Biochemist: The target is a DUF956 family protein from Lacticaseibacillus: MVESLNKTVEYAIKVNSMITPNDPKPGVMALGDNGLEYRANNGVGFIQVPWANITLIRAQIMGKKHVRGFFVDLDDGRSLNFVASDAIPALRVMRDHLGSDKLVRTKTIGRTVAKWWHNKFGKKTEA

The starting nanobody, numbered sequentially along its chain, is: QVQLQESGGGLVQAGGSLRLSCAASGNISSISSVGWYRQAPGKEREFVAAIIKRGRLLYADSVKGRFTISRDNAKNTVYLQMNSLKPEDTAVYYCASLNSGYWGQGTQVTVSS

Computed backbone of the complex, before any changes:
Amino acid sequence: MVESLNKTVEYAIKVNSMITPNDPKPGVMALGDNGLEYRANNGVGFIQVPWANITLIRAQIMGKKHVRGFFVDLDDGRSLNFVASDAIPALRVMRDHLGSDKLVRTKTIGRTVAKWWHNKFGKKTEA
Amino acid sequence: QVQLQESGGGLVQAGGSLRLSCAASGNISSISSVGWYRQAPGKEREFVAAIIKRGRLLYADSVKGRFTISRDNAKNTVYLQMNSLKPEDTAVYYCASLNSGYWGQGTQVTVSS
């Protein structure tokens, strides 16, 4: 039995875990007071990441303004990938815990997309 | 020790309604999230709906508009109101917190065509 990381769940979102890229694992990610917790729907697979262990959240932007998902970069060098159709509210919760300097895009993109990203997530410009 | 107990399952014709209950034997206000999952025969368990702190709601796409989750803190109970039931909603329904390994024994819902 794994103890819960969060005492309070602040937000939840349906995601696919992409640990095996050709075999997405649907589950629910809970964001809370102490970190993020992913549990696969089938009950096999459980990932707990304290906020303090996250070095960076890298949003995957597709096309002009679609967020496909995000990478969670860990202080041990690992990177976890999650795909979600409605990632923006979850990214805002992560920003509130981690700070805007730890939320970035995965690609260098034209000025229009960079401005859009700043308007959605930035309190200060990243560049 | 907090335990969650499901009830309210049964047999219903397609188009009918059922309300499931998830009762807590403890202070449910200290549990910030309660969710419903279901497992049909021969299929993987799937997420159905959840209610989190401050009344925020999450639904699987397959049940949006038909199912409603709610909480009654005075009764330490979370409800799943299931309307417009379809045969594909037939499953054992479980309640649990979103981030715990605890599952109840479940309650059977059978929707006949």

Structural biologist: Every structure and every change in binding here is a prediction, not a measurement.

Biochemist: Is this binder improved by Leu58Tyr?

Structural biologist: It appears not; predicted binding worsens greatly. Leu58, in CDR2, rests against the target's strand residues Ala12, Ile13 and Lys14. The mutant has no reliable pose, perhaps because a rigid aromatic ring fits there poorly. The starting design remains our reference.

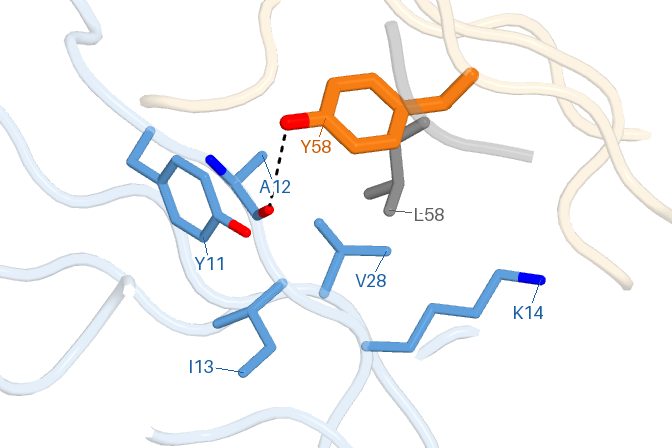
Leu58Tyr near target Ala12, Ile13 and Lys14, with the old side chain gray, the new one orange and target residues blue. These views use one predicted model apiece and draw its polar contacts as dashes; a bond that most other predictions lack is treated as absent in the text.

Biochemist: Claim: the Ile52Thr+Asn99Thr mutant and the reference bind about equally. True or false?

Structural biologist: True, as modelled, so neither replacement is kept. In CDR3, Thr99 hydrogen-bonds to target Ser4 but only touches Glu37, which Asn99 bonded. In CDR2, residue 52 shifts from target Tyr11 and Ala12 to Val9. Binder Arg56 gains a bond to the target's Ala12 backbone, while Lys53 leaves target Thr8. Gains and losses may cancel.

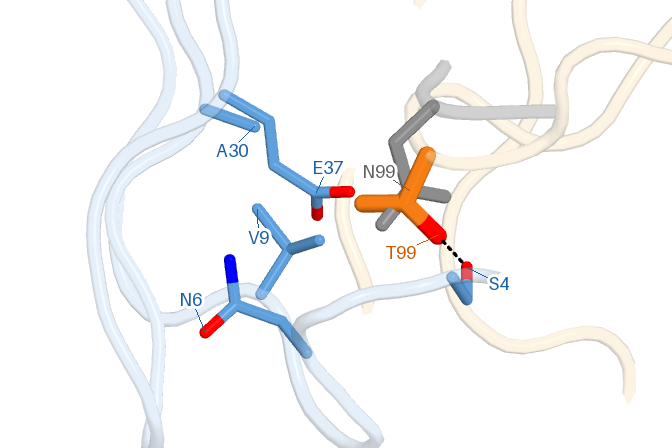
Asn99Thr near target Ser4, Asn6 and Glu37.

Biochemist: What is the net effect of Ser30Ala+Ser33Arg?

Structural biologist: A large predicted loss. In the reference's CDR1, Ser30 grazes target Lys7 and Ser33 sits against target Val9. The mutant cannot be placed with confidence. A long, charged arginine may suit that valine poorly, but the two replacements aren't separated.

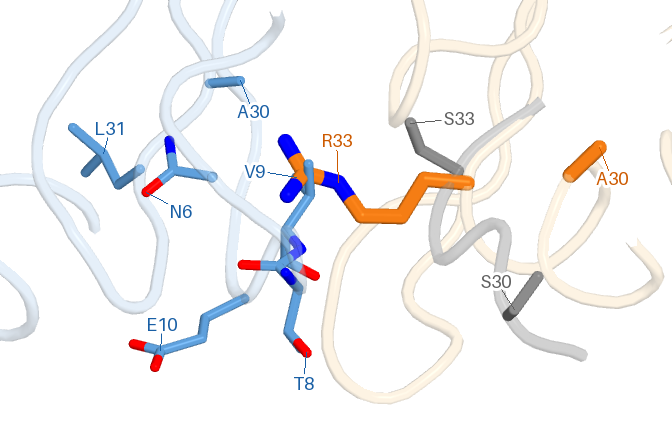
Ser30Ala+Ser33Arg laid onto the earlier design's pose, near target Thr8, Val9 and Glu10.

Biochemist: Does Ile52Glu+Lys53Arg improve the binder?

Structural biologist: It appears not; computed binding is far worse, with no dependable pose. Binder Ile52 covers target Tyr11 and Ala12, and Lys53 lies against target Thr8. Putting a carboxylate on that largely nonpolar patch could be costly, though the arginine may contribute.

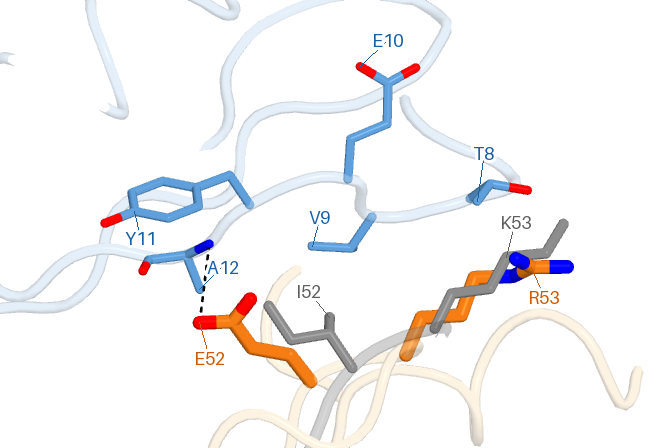
Ile52Glu+Lys53Arg beside target Thr8 through Ala12.

Biochemist: True or false: Ser100Val binds about as well as the reference?

Structural biologist: True, by prediction, and the reference stands. Ser100, in CDR3, hydrogen-bonds through its backbone to target Arg39, which valine only brushes. Binder Lys64 also nears the like-charged target Lys14. Both changes look unfavorable, so the contacts don't explain the tie.

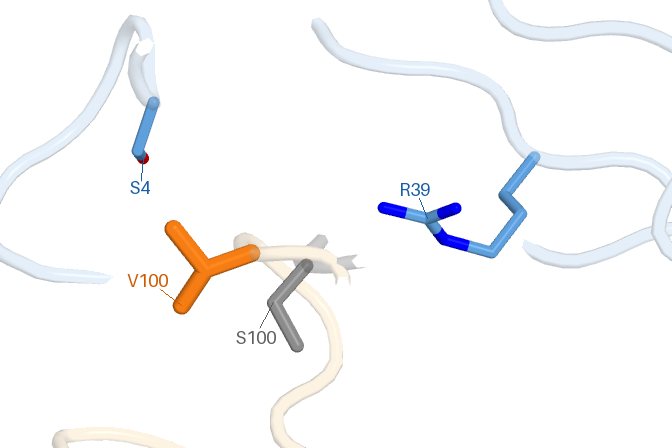
Ser100Val with target Ser4 and Arg39.

Biochemist: What does Ser32Asn+Lys53Asn do to binding overall?

Structural biologist: It brings a predicted gain and becomes the reference. Ser32 touched target Thr8 and hydrogen-bonded to the Val9 backbone, whereas Asn32 has no lasting contact. Asn53 takes up that bond, a job suited to its short amide, and stays against Thr8. Framework Tyr37 also meets target Asn41. Neither replacement can claim the credit alone.

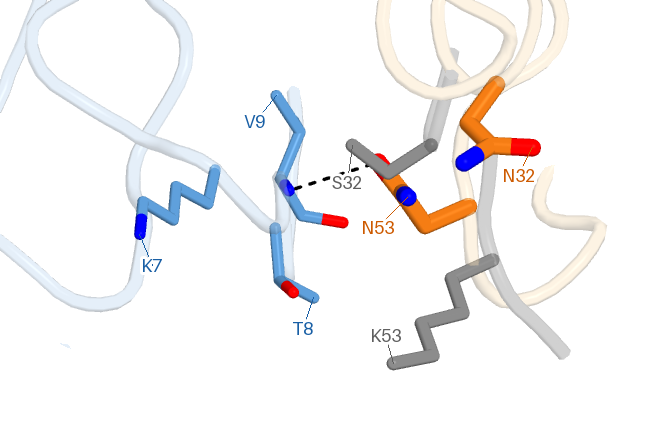
Ser32Asn+Lys53Asn with target Lys7, Thr8 and Val9.

Biochemist: Is this new reference improved by Ile52Val+Gly101Tyr?

Structural biologist: It appears not; modelled binding weakens. Gly101, in CDR3, hardly reaches the target, while tyrosine contacts its Val2, Ser4, Arg39 and Phe46 and hydrogen-bonds to its Glu37. But the smaller Val52 loses target Tyr11, and binder Tyr37, Asn53 and Asn99 lose contacts with target Asn41, Thr8 and Asn6, respectively. The added contacts apparently don't repay those losses.

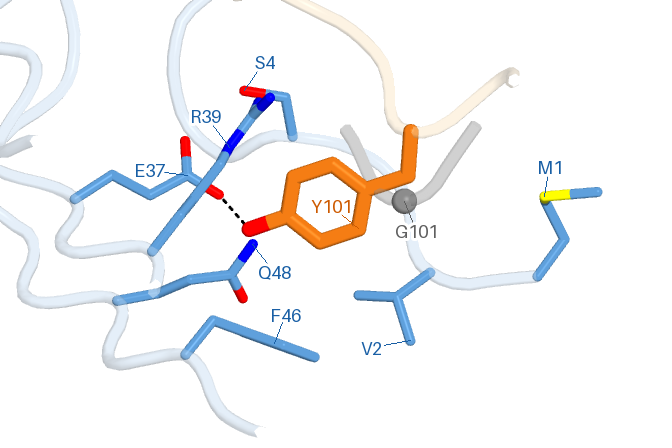
Gly101Tyr among target Val2, Ser4, Glu37, Arg39 and Phe46.

Biochemist: Claim: Ser33Arg+Gly101Thr leaves binding about the same. True or false?

Structural biologist: False; it is expected to bind far worse, and its pose is uncertain. Ser33 normally adjoins target Val9, and Gly101 skims target Met1, Val2 and Arg39. Both mutants carrying Arg33 fare badly, which casts suspicion on it without isolating it.

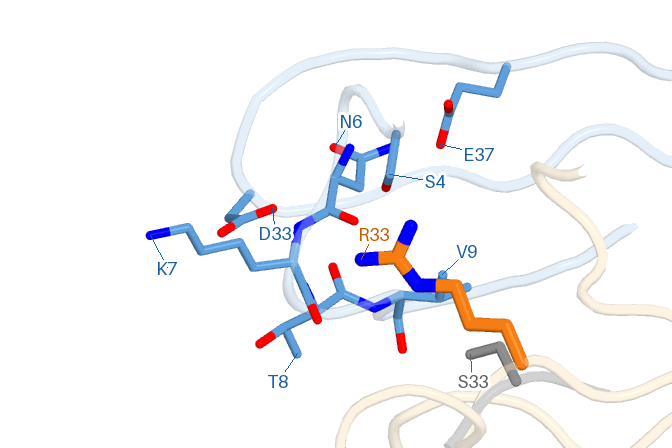
Ser33Arg laid onto the earlier design's pose, near target Asn6, Thr8 and Val9.

Biochemist: What is the net result of Leu58Tyr+Leu98Phe?

Structural biologist: A steep loss in predicted binding, with no trustworthy pose. Leu98, in CDR3, has only a glancing contact with target Arg39, whereas Leu58 lies along target Ala12 to Lys14. Leu58Tyr was very damaging alone, so this says little about phenylalanine.

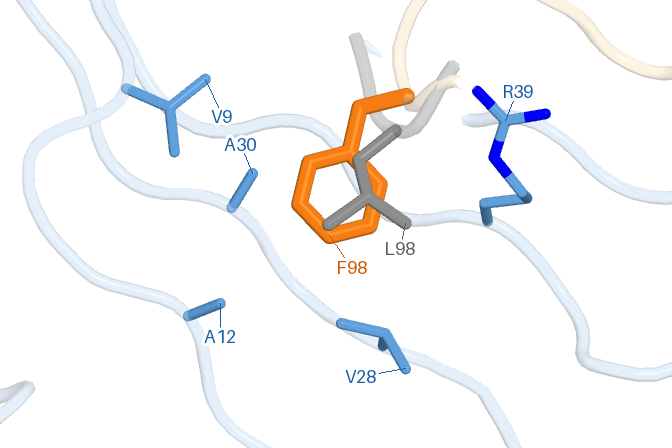
Leu98Phe near target Val9, Val28, Ala30 and Arg39.

Biochemist: Does Arg56Thr make a better binder?

Structural biologist: Apparently not; computed binding falls sharply. Arg56, in CDR2, both leans on target Tyr11 and hydrogen-bonds to it. Threonine may be too short to reach that strand, though there is no credible pose to check this against.

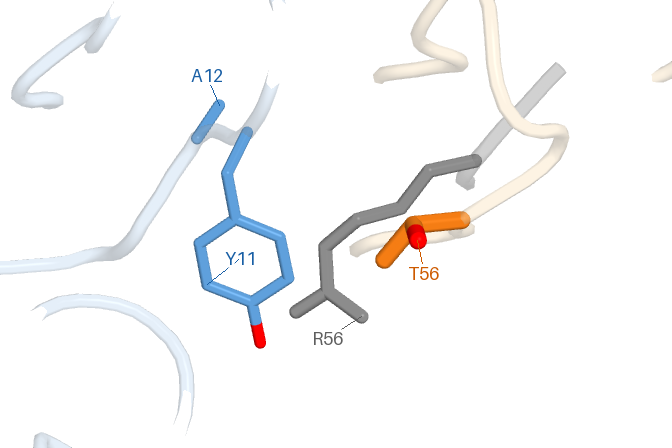
Arg56Thr with target Tyr11 and Ala12.

Biochemist: Ser100Thr and the reference bind about equally: true or false?

Structural biologist: False; the mutant is predicted to bind far worse. Ser100 has its backbone bond to target Arg39, but the threonine version finds no convincing placement. Similarly shaped valine was tolerated in the starting design, so branching alone is a poor explanation, and the contacts offer no other.

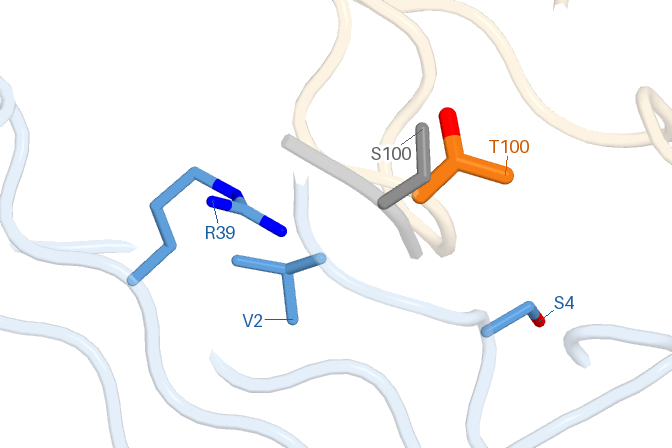
Ser100Thr with target Val2, Ser4 and Arg39.

Biochemist: On balance, how does Asn53Arg affect binding?

Structural biologist: The models show a loss. Asn53 touches target Thr8 and bonds to the Val9 backbone, while arginine holds no steady contact. Its long, flexible side chain probably cannot position a hydrogen-bond donor so close in.

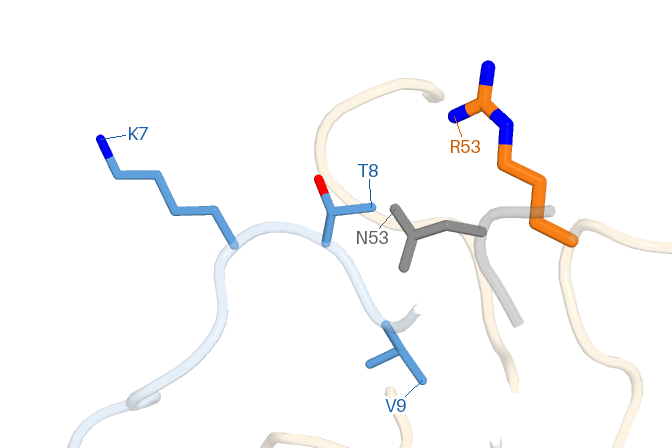
Asn53Arg beside target Lys7, Thr8 and Val9.

Biochemist: Is the binder improved by Asn53Ile?

Structural biologist: It appears not; predicted binding drops. Isoleucine keeps the contact with target Thr8, but its hydrocarbon side chain cannot hydrogen-bond to Val9. Together with the arginine result, that suggests the bond matters and packing alone is insufficient.

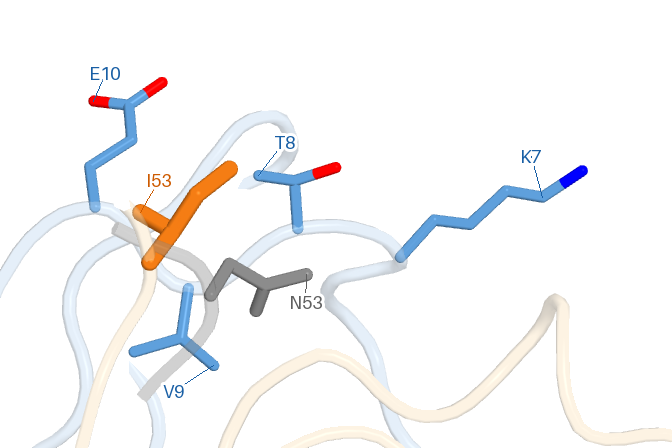
Asn53Ile beside target Lys7 through Glu10.

Biochemist: Claim: Ser100Gly+Gly101Glu roughly matches the reference. True or false?

Structural biologist: True in the predictions, so the reference is unchanged. Gly100 loses the backbone bond to target Arg39, while Glu101 hydrogen-bonds to target Ser4. Binder Asn32 and Ser33 gain bonds to the target's Val9 backbone, but binder Tyr37 and Asn99 give up contacts. It looks like an even trade.

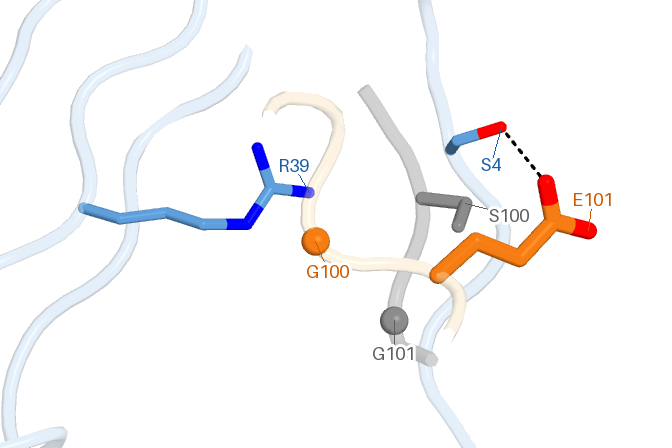
Ser100Gly+Gly101Glu near target Ser4 and Arg39, with the old binder laid onto the new pose.

Biochemist: What is the net effect of Ser100Tyr?

Structural biologist: A loss in modelled binding. Tyrosine rests on target Ser4, but the backbone bond to Arg39 goes, as does binder Tyr37's contact with target Asn41. The previous mutant lost both without a net penalty, so here they may simply go uncompensated.

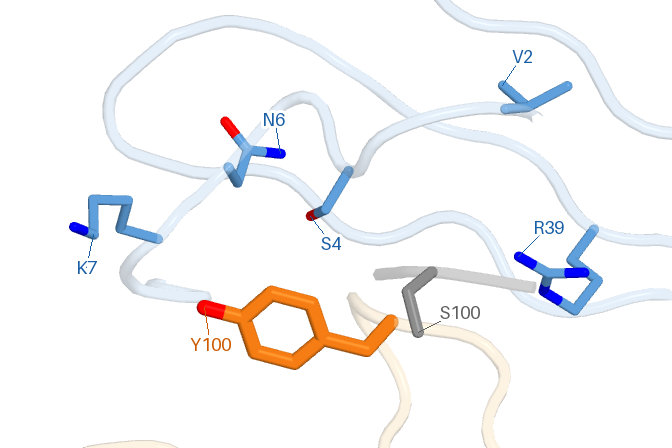
Ser100Tyr near target Ser4, Asn6 and Arg39.

Biochemist: Does Arg56Gln improve the binder?

Structural biologist: It appears so; predicted binding strengthens, and this becomes the reference. Glutamine stays against target Tyr11 but hydrogen-bonds to the Ala12 backbone instead of the tyrosine. Longer than threonine, it plausibly has the reach to pair its amide with the strand. The gain comes despite binder Asn99 losing its bond to target Asn6.

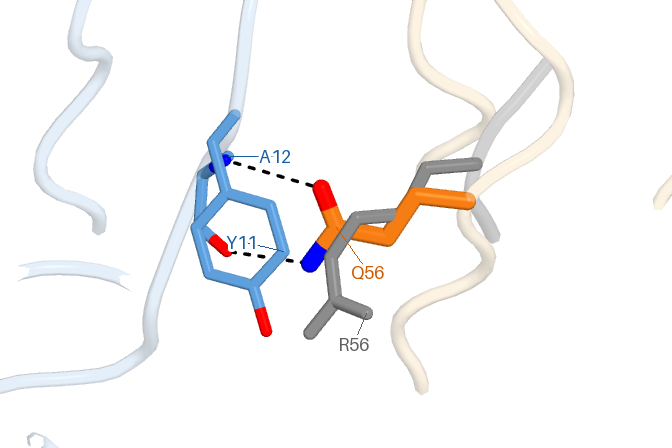
Arg56Gln with target Tyr11 and Ala12.

Biochemist: True or false: Gly101Pro binds about as well as that reference?

Structural biologist: False; it is computed to bind far better, and takes over as reference. Where glycine scarcely met target Met1 and Arg39, proline's nonpolar ring nestles against Val2 and Phe46. Binder Leu98 now touches target Val28, and binder Asn99 and Tyr102 bond to the backbones of target Asn6 and Val2. Proline may both fill a hydrophobic patch and stiffen CDR3 in a useful shape.

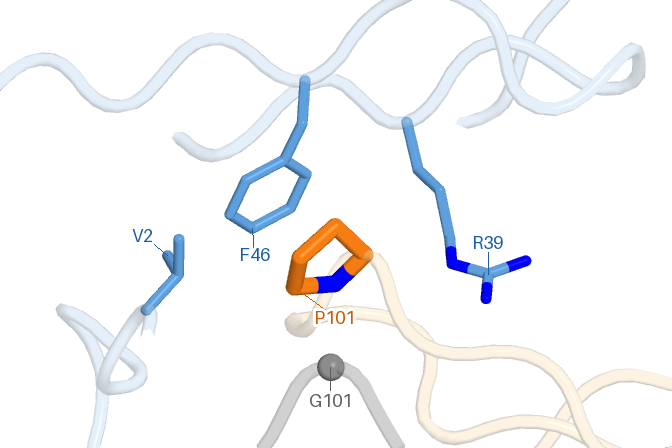
Gly101Pro near target Val2, Arg39 and Phe46, with the old binder laid onto the new pose.

Biochemist: What is the overall effect of following that with Pro101His?

Structural biologist: A predicted loss, so proline stays. Histidine still contacts target Val2 and Phe46, but neighboring binder Tyr102 loses its packing on Val2 and its hydrogen bonds to Val2 and Arg39. That suggests proline also helps by positioning its neighbor.

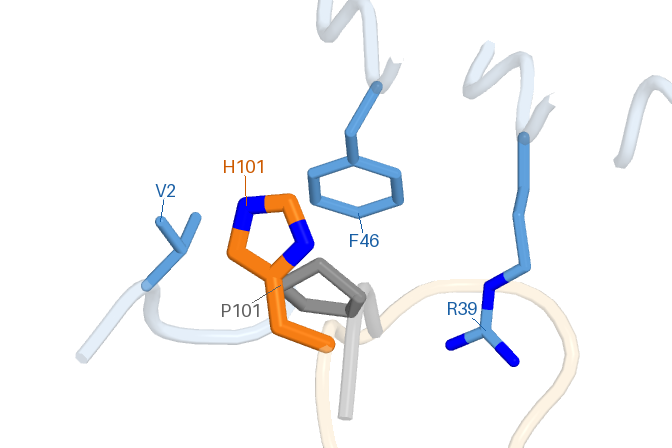
Pro101His with target Val2, Arg39 and Phe46.

Biochemist: Is the current reference improved by Ile52Thr+Asn99Thr?

Structural biologist: It appears so; computed binding improves, and both are kept. Thr52 retains target Val9 but leaves Ala12. Thr99 keeps the backbone bond to target Ser4 and the contact with Glu37, and its hydroxyl adds a bond to Ser4. Its contacts with target Asn6 and Val9 go, as does binder Leu98's with Val28. This pair made no difference earlier, so its value seems to depend on the replacements adopted since.

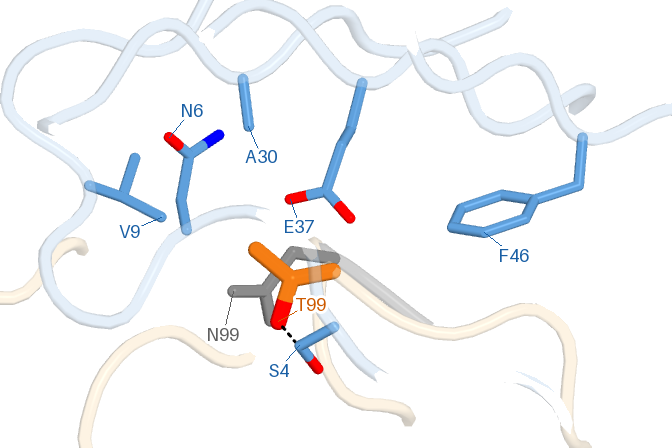
Asn99Thr near target Ser4, Asn6, Val9 and Glu37.

Biochemist: Which design comes out best overall?

Structural biologist: Ser32Asn+Ile52Thr+Lys53Asn+Arg56Gln+Asn99Thr+Gly101Pro, which has a confidently modelled interface and is predicted to bind far better than the start: QVQLQESGGGLVQAGGSLRLSCAASGNISSINSVGWYRQAPGKEREFVAAITNRGQLLYADSVKGRFTISRDNAKNTVYLQMNSLKPEDTAVYYCASLTSPYWGQGTQVTVSS

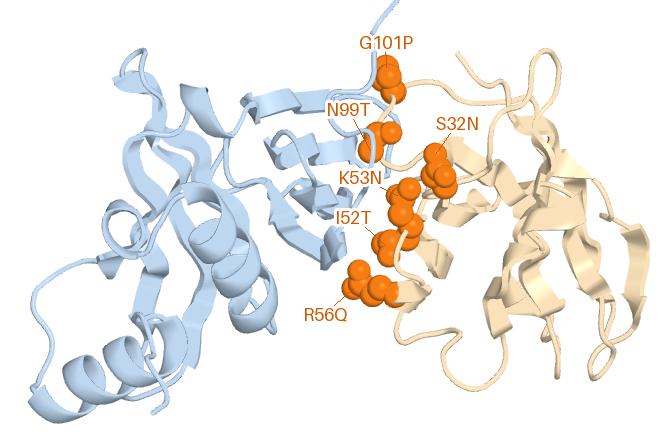
The final complex, with the target pale blue, the binder pale orange and side chains that differ from the start as orange spheres.

Biochemist: So what does this target want from a binder?

Structural biologist: In CDR2, the predictions favor neutral amides that reach the target's backbone: Asn53 for Val9 and Gln56 for Ala12. Leu58 covers target Ala12 to Lys14, and that lysine also meets binder Phe47, the Tyr59 backbone and, through a salt bridge, Asp61.

In CDR3, they favor a compact, rigid Pro101 against target Val2 and Phe46, with the backbones of binder Ser97, Ser100 and Tyr102 bonding to target Arg39. In that setting, threonines at 52 and 99 are favored as a pair, meeting target Val9 and Ser4.

They disfavor tyrosine at binder position 58, threonine at 56, arginine or isoleucine at 53, threonine or tyrosine at 100, and histidine in place of Pro101. Arginine at 33 and glutamate at 52 are suspect, though seen only in pairs. Overall, the predictions reward backbone hydrogen bonds and a close fit more than added bulk.